How do you bind a surface on which opposite charges are mixed in with nonpolar patches? That is the problem posed by this site on a sporulation protein from Streptomycetaceae. Its helices and loops present arginines, a lysine and acidic side chains among small and greasy ones, and a binder that covers them has to make up for the water it displaces.

The target sequence is: MKRGTAAYEAAQEAMAEILLERARNGDRPIQYGELSKLLEEQGHNVPAHSVEMDLLLADVSRQESPDRKKAMLSAMVVFKDPNKREPGAGFYRLAREEFARKGDNMTIWGKEMERLARDYRQG

The binder is a nanobody, which starts as: QVQLQESGGGLVQAGGSLRLSCAASGRTFRLYAMGWFRQAPGKEREFVATIRRSDGSTYYTDSVKGRFTISRDNAKNTVYLQMNSLKPDDTAVYYCAASDVFSEYVYAELAYNYWGQGTQVTVSS

In silico complex, binder last:
């Protein structure tokens, strides 16, 4: 699916809803494969290791933080591997380059998880 | 957002050389990668070369390796494609493309969300 198409926009909306609900509930981060499966169950073909997943995660974080001050929802999406249970390289690039986050990867991710609680946690 | 303008296309004899330029304007600090695609008559658009902003790494399709060189001038936000040893099969419209998202799939057309209008390259025998 191409950016700017109805199919892409529908997948983007579905992903945003999944991640917003988890952030609001204070749920654990979701794995790429789990997110891919949930999207597929809603009729969106977004493979866990794909250009579509990379594009959607960036666009969801941008959509929910137009001024780049709110938490990046893509911080909620992590690898399955227990030795690498963190977001992918694309998250850290977006965080540094567009969201002006500072520090090493673990500092950026840890602070972003705090921002998720500040900005989205309900109750 | 980002506007891309190609230049440098034209007619060249087989064995000759040509340099394409692509100037980016707008919010270029958000670009992760810039690259070149080409579309020959009756064929699908295909990946030619890309260069990543972060580390300057380059990637080429096999048919151009050793003949084409992609490079960039960060001060001018311009990417170049030096095309040497041109063959009639290189005849195509060449498109500059840019991505504002990190992806390891730099060969995929879908990774690029900004496109120029293209410049014609014609290689005569």
């Amino acid at each position: 699916m191409k950016r700017g198409t109805a199919a892409y926009e529908a997948a983007q909306e579905a992903m945003a809803e999944i991640l917003l609900e988890r952030a609001r509930n204070g749920d654990r981060p979701i794995q790429y494969g789990e997110l891919s499966k949930l999207l597929e169950e809603q009729g969106h073909n977004v493979p866990a290791h794909s250009v579509e997943m990379d594009l959607l995660l960036a666009d969801v974080s941008r959509q929910e933080s137009p001024d780049r001050k709110k938490a990046m929802l893509s911080a909620m999406v992590v690898f399955k591997d227990p030795n690498k249970r963190e977001p992918g390289a694309g998250f850290y690039r977006l965080a540094r380059e567009e969201f002006a986050r500072k520090g090493d990867n673990m500092t950026i991710w840890g602070k972003e998880m705090e921002r998720l609680a500040r900005d989205y946690r309900q109750g | 957002q980002v506007q891309l303008q190609e230049s440098g296309g034209g007619l060249v004899q087989a064995g000759g050389s040509l340099r394409l330029s692509c100037a980016a304007s707008g919010r270029t600090f958000r670009l992760y990668a810039m690259g070149w695609f080409r579309q020959a008559p009756g064929k699908e658009r295909e990946f030619v070369a890309t260069i990543r902003r972060s580390d300057g790494s380059t990637y080429y399709t096999d048919s151009v390796k050793g003949r084409f060189t992609i490079s960039r001038d960060n001060a001018k936000n311009t990417v170049y494609l030096q095309m040497n040893s041109l063959k009639p099969d290189d005849t195509a419209v060449y498109y500059c493309a840019a991505s504002d998202v990190f992806s390891e799939y730099v060969y995929a057309e879908l990774a690029y969300n900004y496109w120029g209008q293209g410049t014609q390259v014609t290689v005569s025998s």

Numbering is sequential along each chain, with no antibody scheme. All structures and outcomes here are computed predictions, and none comes from an assay. Each mutant is built on the best design so far, the incumbent, and compared with it.

## Positions 110 and 113

What happens when the binder's CDR3 loop takes L110E and N113A together? The mutant is predicted to bind better, and it becomes the incumbent.

L110 lay against the target's K2 and V51, while N113 rested on the target's R3 and hydrogen-bonded to it. E110 only grazes that region, and A113 loses the bond and nearly all contact. An acid may suit the neighborhood of K2 and R3, but the thinner contacts do not explain the gain, and neither substitution can be credited alone.

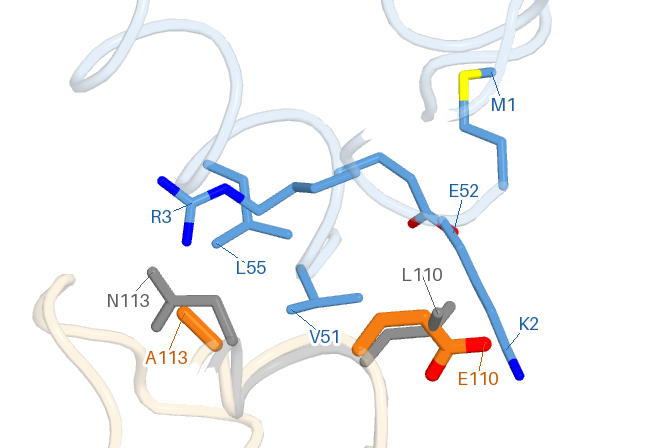
L110E and N113A near the target's K2, R3 and V51, with old side chains in gray, new ones in orange and target residues in blue. Here and below, any dashes link polar atoms that lie close in one sampled model; some don't hold up in repeat predictions, and the text doesn't count them.

## Glutamate at 100

Can CDR3 take the longer acid of D100E? The calculation strongly disfavors it.

The binder's D100 forms salt bridges with the target's R3 and R62, plus a backbone hydrogen bond to R62. With glutamate, no reliable bound arrangement emerges. The charge is unchanged, so the position of the carboxylate probably matters.

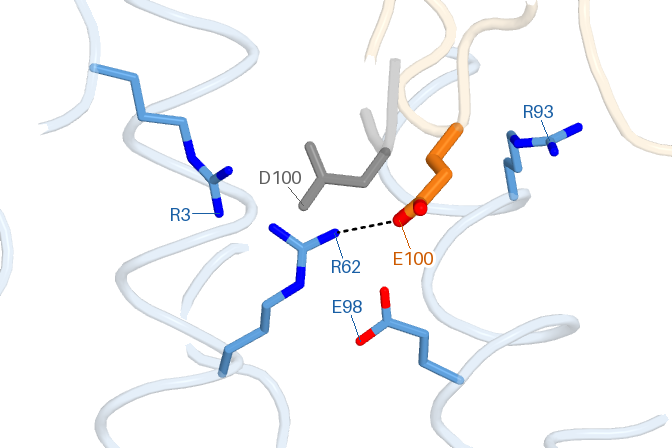
D100E with the target's R3 and R62.

## Proline at 111

What does A111P do in CDR3? Predicted binding becomes much worse.

The binder's A111 merely brushes the target's V51 and L55, yet the proline mutant cannot be placed on the target with confidence. Proline restricts the backbone and removes its amide hydrogen, so the cause may lie in the shape of the loop.

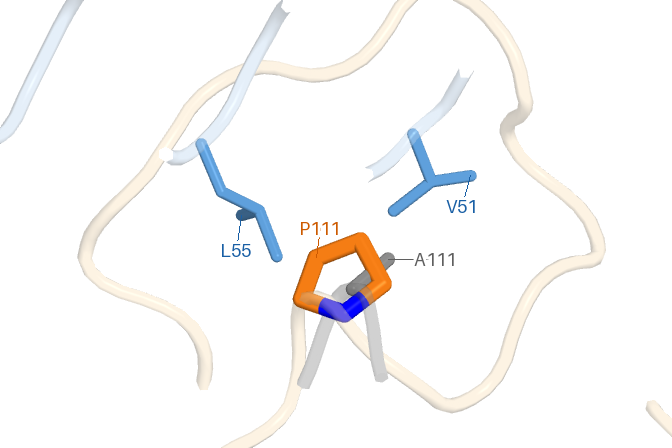
A111P beside the target's V51 and L55.

## Valine at 105

How does the binder fare with Y105V in CDR3? It is predicted to bind far worse.

Y105 lies across the target's H49, S50 and V51 and hydrogen-bonds to the backbone of H49. Valine retains only the V51 contact, apparently too short to cover the rest. Elsewhere, the salt bridge from the binder's R30 to the target's E98 disappears.

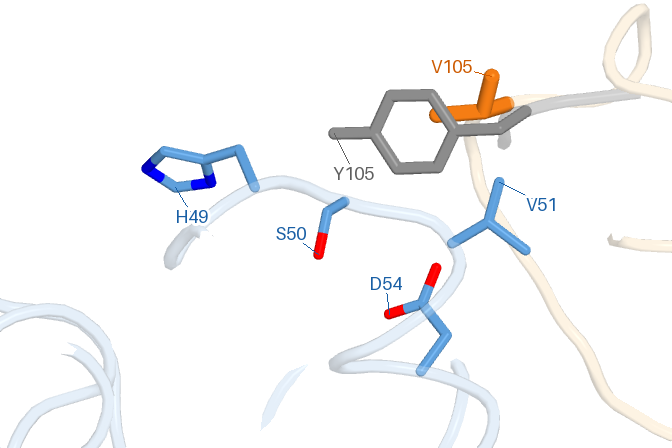
Y105V with the target's H49, S50 and V51.

## Lysine at 104

Does reversing a CDR3 charge with E104K matter? Predicted binding is essentially unchanged, and the incumbent stays.

Either side chain makes only glancing contact with the target's D54. Lysine might be expected to suit that acid, but the position seems too peripheral for its charge to count.

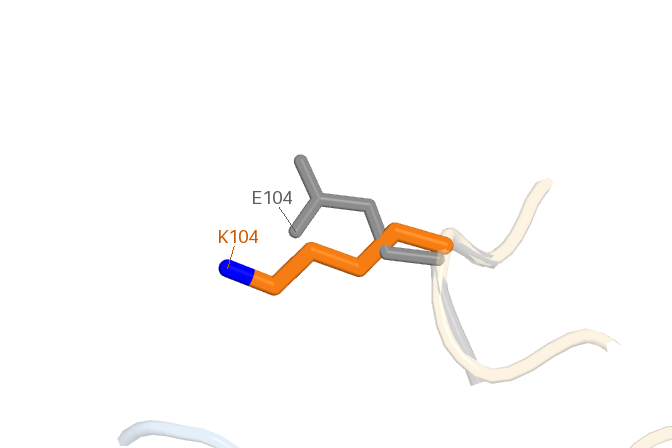
E104K, with no target residue close enough to be drawn.

## Threonine at 103

What comes of adding a methyl group to CDR3 through S103T? The calculation favors it, and T103 is carried forward.

Serine and threonine both sit against the target's D54 and hydrogen-bond to it, so the contacts do not explain the difference. Threonine's branch may steady the loop or fill a little space while preserving the hydroxyl.

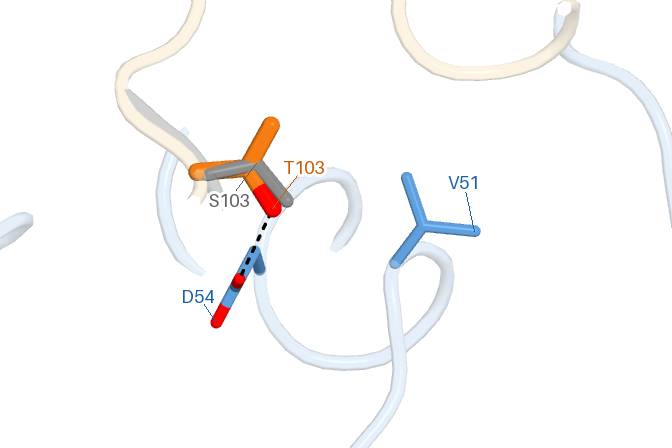
S103T near the target's V51 and D54.

## Lysine at 105

Can a long, charged side chain serve in Y105K? This mutant is predicted to bind worse.

Lysine keeps the hydrogen bond to the target's H49 backbone and the contact with V51, but it no longer lies against H49 and S50. The bond alone therefore seems insufficient without the broad face of a ring.

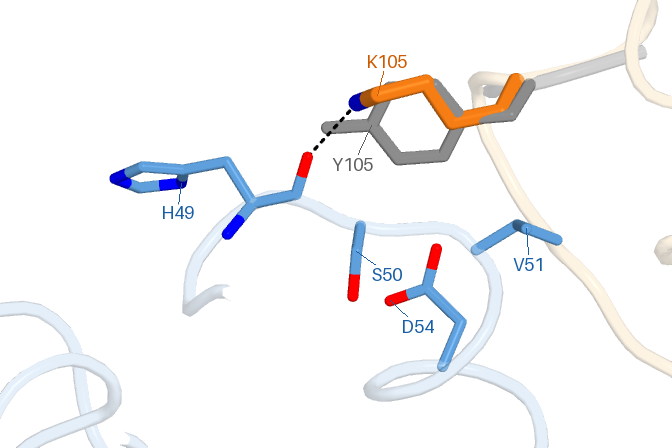
Y105K with the target's H49, S50 and V51.

## Histidine at 105

What about the smaller ring of Y105H? The calculation rates it about level with the incumbent, so tyrosine stays.

Histidine covers the target's S50 and V51 but loses both the packing and the hydrogen bond at H49. The binder's R30 also loses its salt bridge to the target's E98. These losses cost surprisingly little, perhaps because a flat ring still fills part of tyrosine's role.

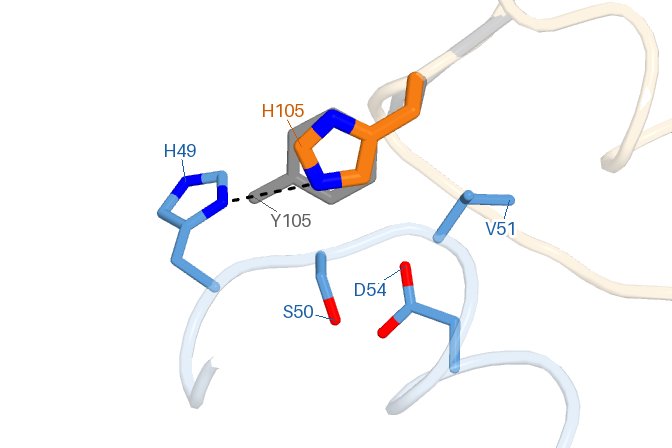
Y105H with the target's H49, S50 and V51.

## Positions 101 and 105

How do V101I and Y105M work together in CDR3? The pair is disfavored by the calculation.

The binder's V101 contacts the target's D54, L55 and A58, whereas isoleucine holds only L55. Methionine spans the target's H49, S50 and V51 as tyrosine does, but without the hydrogen bond. Both positions give something up, and this mutant cannot apportion the cost.

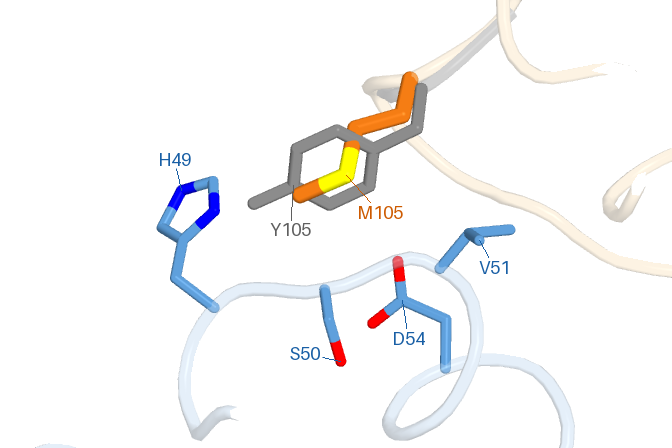
Y105M with the target's H49, S50 and V51.

## Serine at 100

Will a small, neutral side chain do, as in D100S? Binding is predicted to be much worse.

No dependable complex is found. Serine cannot reproduce the salt bridges from the binder's D100 to the target's R3 and R62. Taken with the glutamate result, this suggests that the arginines need both a negative charge and aspartate's short reach.

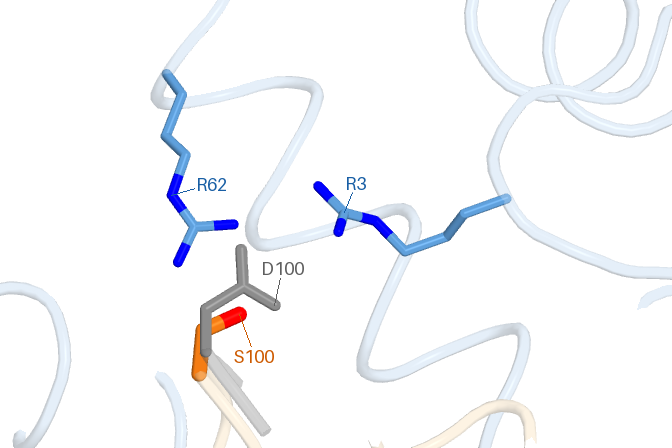
D100S with the target's R3 and R62.

## Isoleucine at 105

What is the effect of Y105I? The calculation prefers the incumbent.

Isoleucine meets the target's H49 and S50, but it loses V51 and cannot offer tyrosine's hydrogen bond. Nonpolar bulk by itself appears to be a poor replacement for the ring.

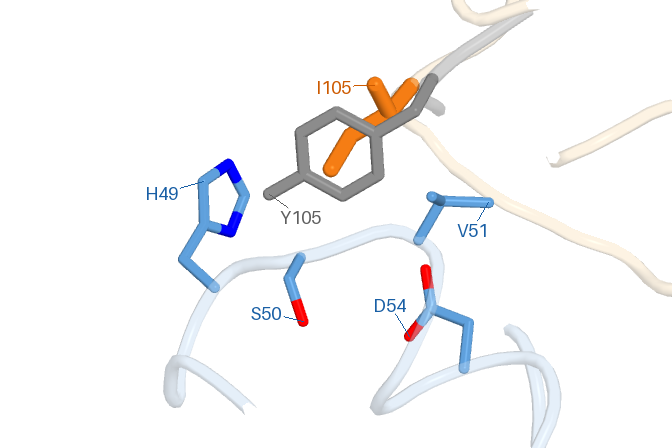
Y105I with the target's H49, S50 and V51.

## Prolines at 105 and 111

What if CDR3 carries both Y105P and A111P? The mutant is heavily disfavored by the calculation.

Its placement on the target is too uncertain to read contacts from. It removes the tyrosine that covers the target's H49 to V51, along with an alanine that skims V51. A111P alone was already strongly disfavored in an earlier incumbent, so little can be concluded about Y105P.

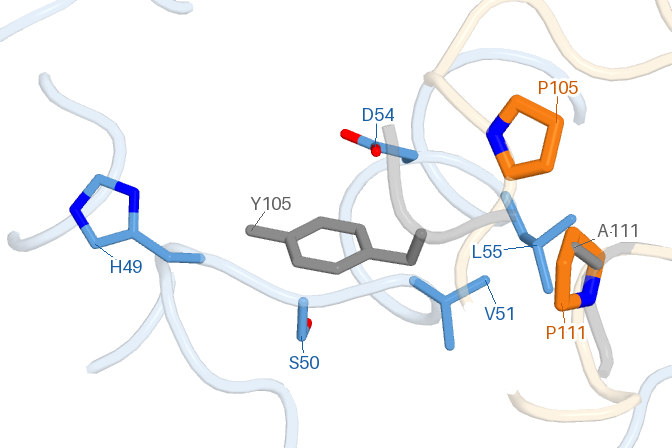
Y105P and A111P laid onto the earlier design's pose, near the target's H49, S50, V51 and L55.

## Glutamate at 100, with T103

Does D100E behave differently now that the binder has T103? No, it is again predicted to bind far worse.

Aspartate's links to the target's R3 and R62 once more give way to an unreliable complex. The repeat supports the idea that one extra methylene misplaces the charge.

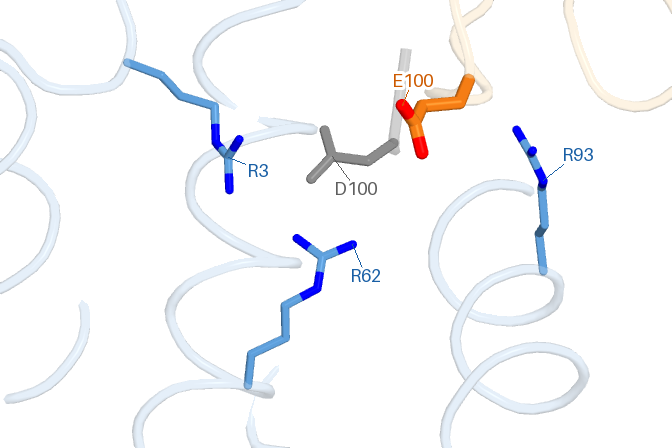
D100E with the target's R3, R62 and R93.

## Leucine at 102

Can CDR3 trade an aromatic side chain for an aliphatic one through F102L? Predicted binding declines.

Both residues rest on the target's A89, G90 and R93, so the difference is not in which neighbors they reach. Alanine and glycine leave a helix surface exposed, and a flat ring probably covers it more fully than leucine does.

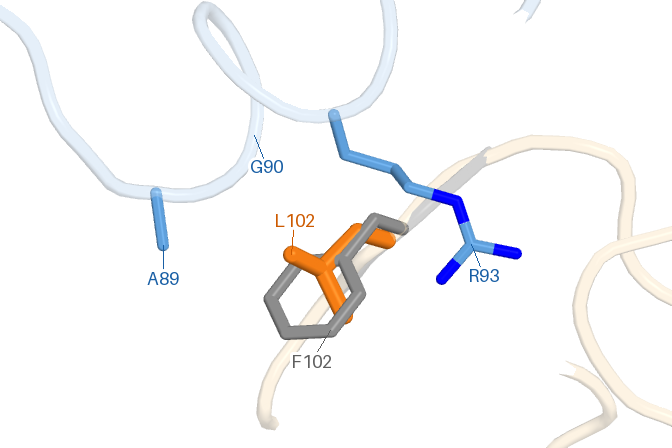
F102L with the target's A89, G90 and R93.

## Methionine at 113

What does lengthening a CDR3 side chain with A113M bring? The mutant is predicted to bind better and takes over as the incumbent.

Alanine hardly reached the target's R3, while methionine settles against it. Arginine has a hydrocarbon stem below its charged tip, and a flexible, nonpolar side chain could plausibly lie along it while leaving the tip to the binder's D100.

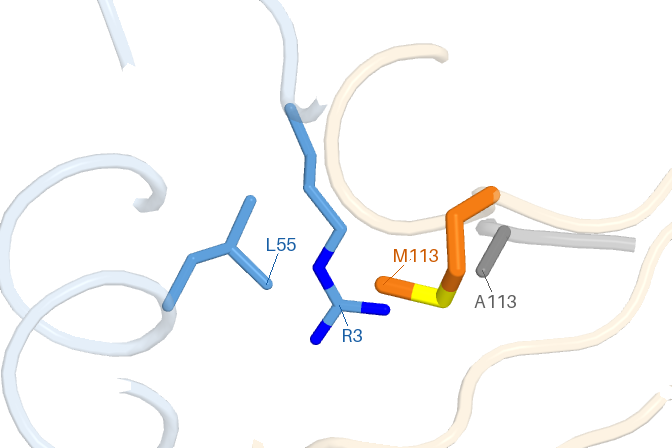
A113M near the target's R3 and L55.

## Histidine at 105, with M113

How does Y105H compare once the binder has M113? This time the calculation disfavors it.

Histidine again keeps the target's S50 and V51 while giving up the packing and hydrogen bond at H49. Those contacts do not explain why it was level before and falls behind now. It seems to be at best a partial stand-in for tyrosine.

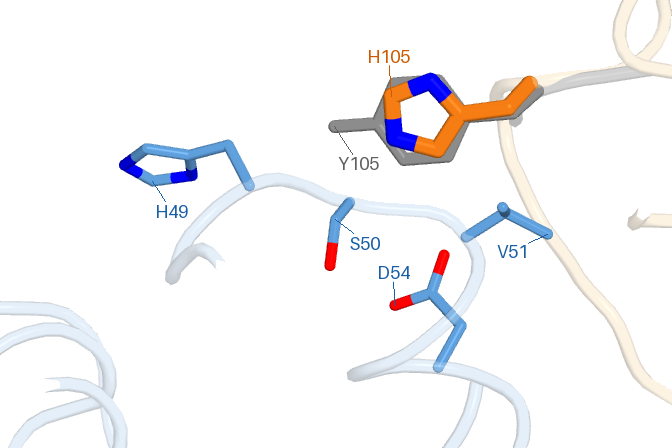
Y105H beside the target's H49, S50 and V51.

## Positions 54 and 113

What follows from two large aromatics, S54Y in CDR2 and M113W in CDR3? The pair is predicted to bind much worse.

The binder's S54 only skirted the target's R93, whereas tyrosine presses against R93 and E97 and hydrogen-bonds to E97. Tryptophan keeps the target's R3 and adds G4. Contacts grow at both positions, so they do not account for the result. Crowding is possible, but neither substitution can be singled out.

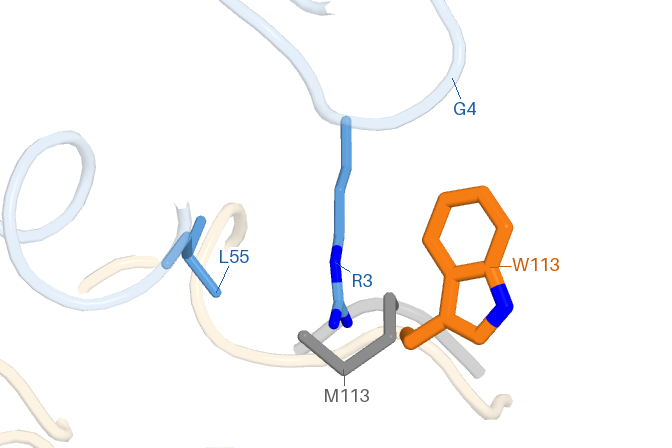
M113W with the target's R3, G4 and L55.

## Isoleucine at 101

What does V101I do by itself? The calculation disfavors it by a wide margin.

In this incumbent the binder's V101 rests on the target's L55 and A58, and isoleucine touches the same residues. No lost contact explains the drop. The extra carbon may simply be too much for a snug fit against the helix, next to the binder's D100.

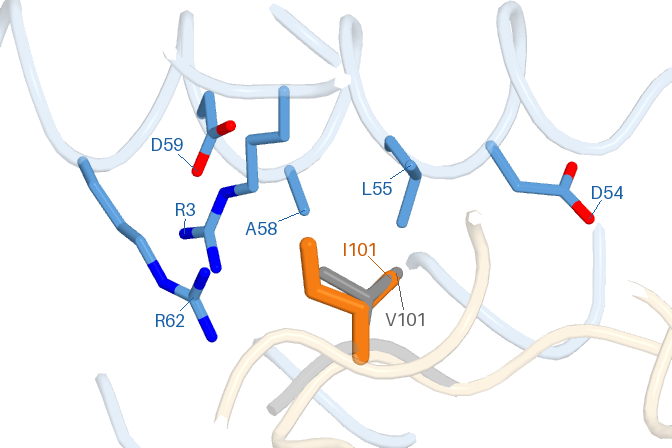
V101I with the target's D54, L55, A58 and R62.

## What the predictions favor

The best design carries S103T, L110E and N113M, the last reached by way of alanine. It is predicted to bind far better than the start, and its interface is modelled with confidence.

Its sequence is: QVQLQESGGGLVQAGGSLRLSCAASGRTFRLYAMGWFRQAPGKEREFVATIRRSDGSTYYTDSVKGRFTISRDNAKNTVYLQMNSLKPDDTAVYYCAASDVFTEYVYAEEAYMYWGQGTQVTVSS

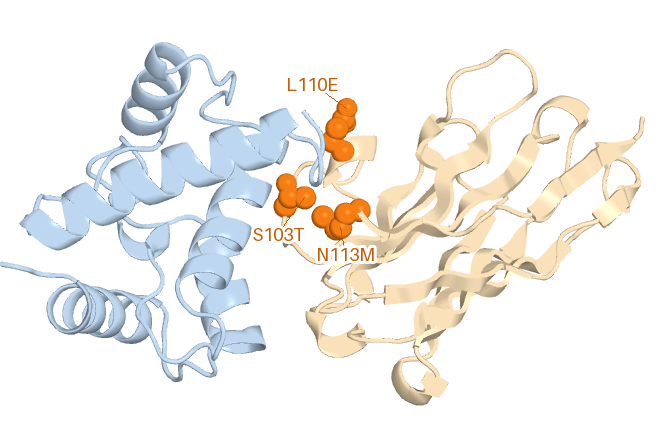
The final complex, with the target in pale blue, the binder in pale orange and side chains that differ from the start as orange spheres.

CDR3 carries most of the interface. The predictions favor aspartate at binder position 100, pairing with the target's R3 and R62, and a compact valine at 101 against L55 and A58. They favor phenylalanine at 102 over the target's A89, G90 and R93, and threonine at 103, bonded to D54. At 105 they favor tyrosine, which both covers the target's H49 to V51 and bonds to the backbone there. Methionine suits 113, against the target's R3. Glutamate at 110 is compatible, though never tested alone, and 104 tolerates either charge.

Around this core, the binder's R30, R53 and E109 form modelled salt bridges with the target's E98, E97 and K2, respectively, and the binder's Y32 lies against E97. None of these binder positions was varied.

The predictions argue against lengthening or neutralizing the binder's D100, enlarging V101, removing the rings at 102 and 105, placing proline at 111, or combining bulky aromatics at 54 and 113. Overall, they favor side chains closely matched to this surface in length and shape, and extra contact is no guarantee of a gain.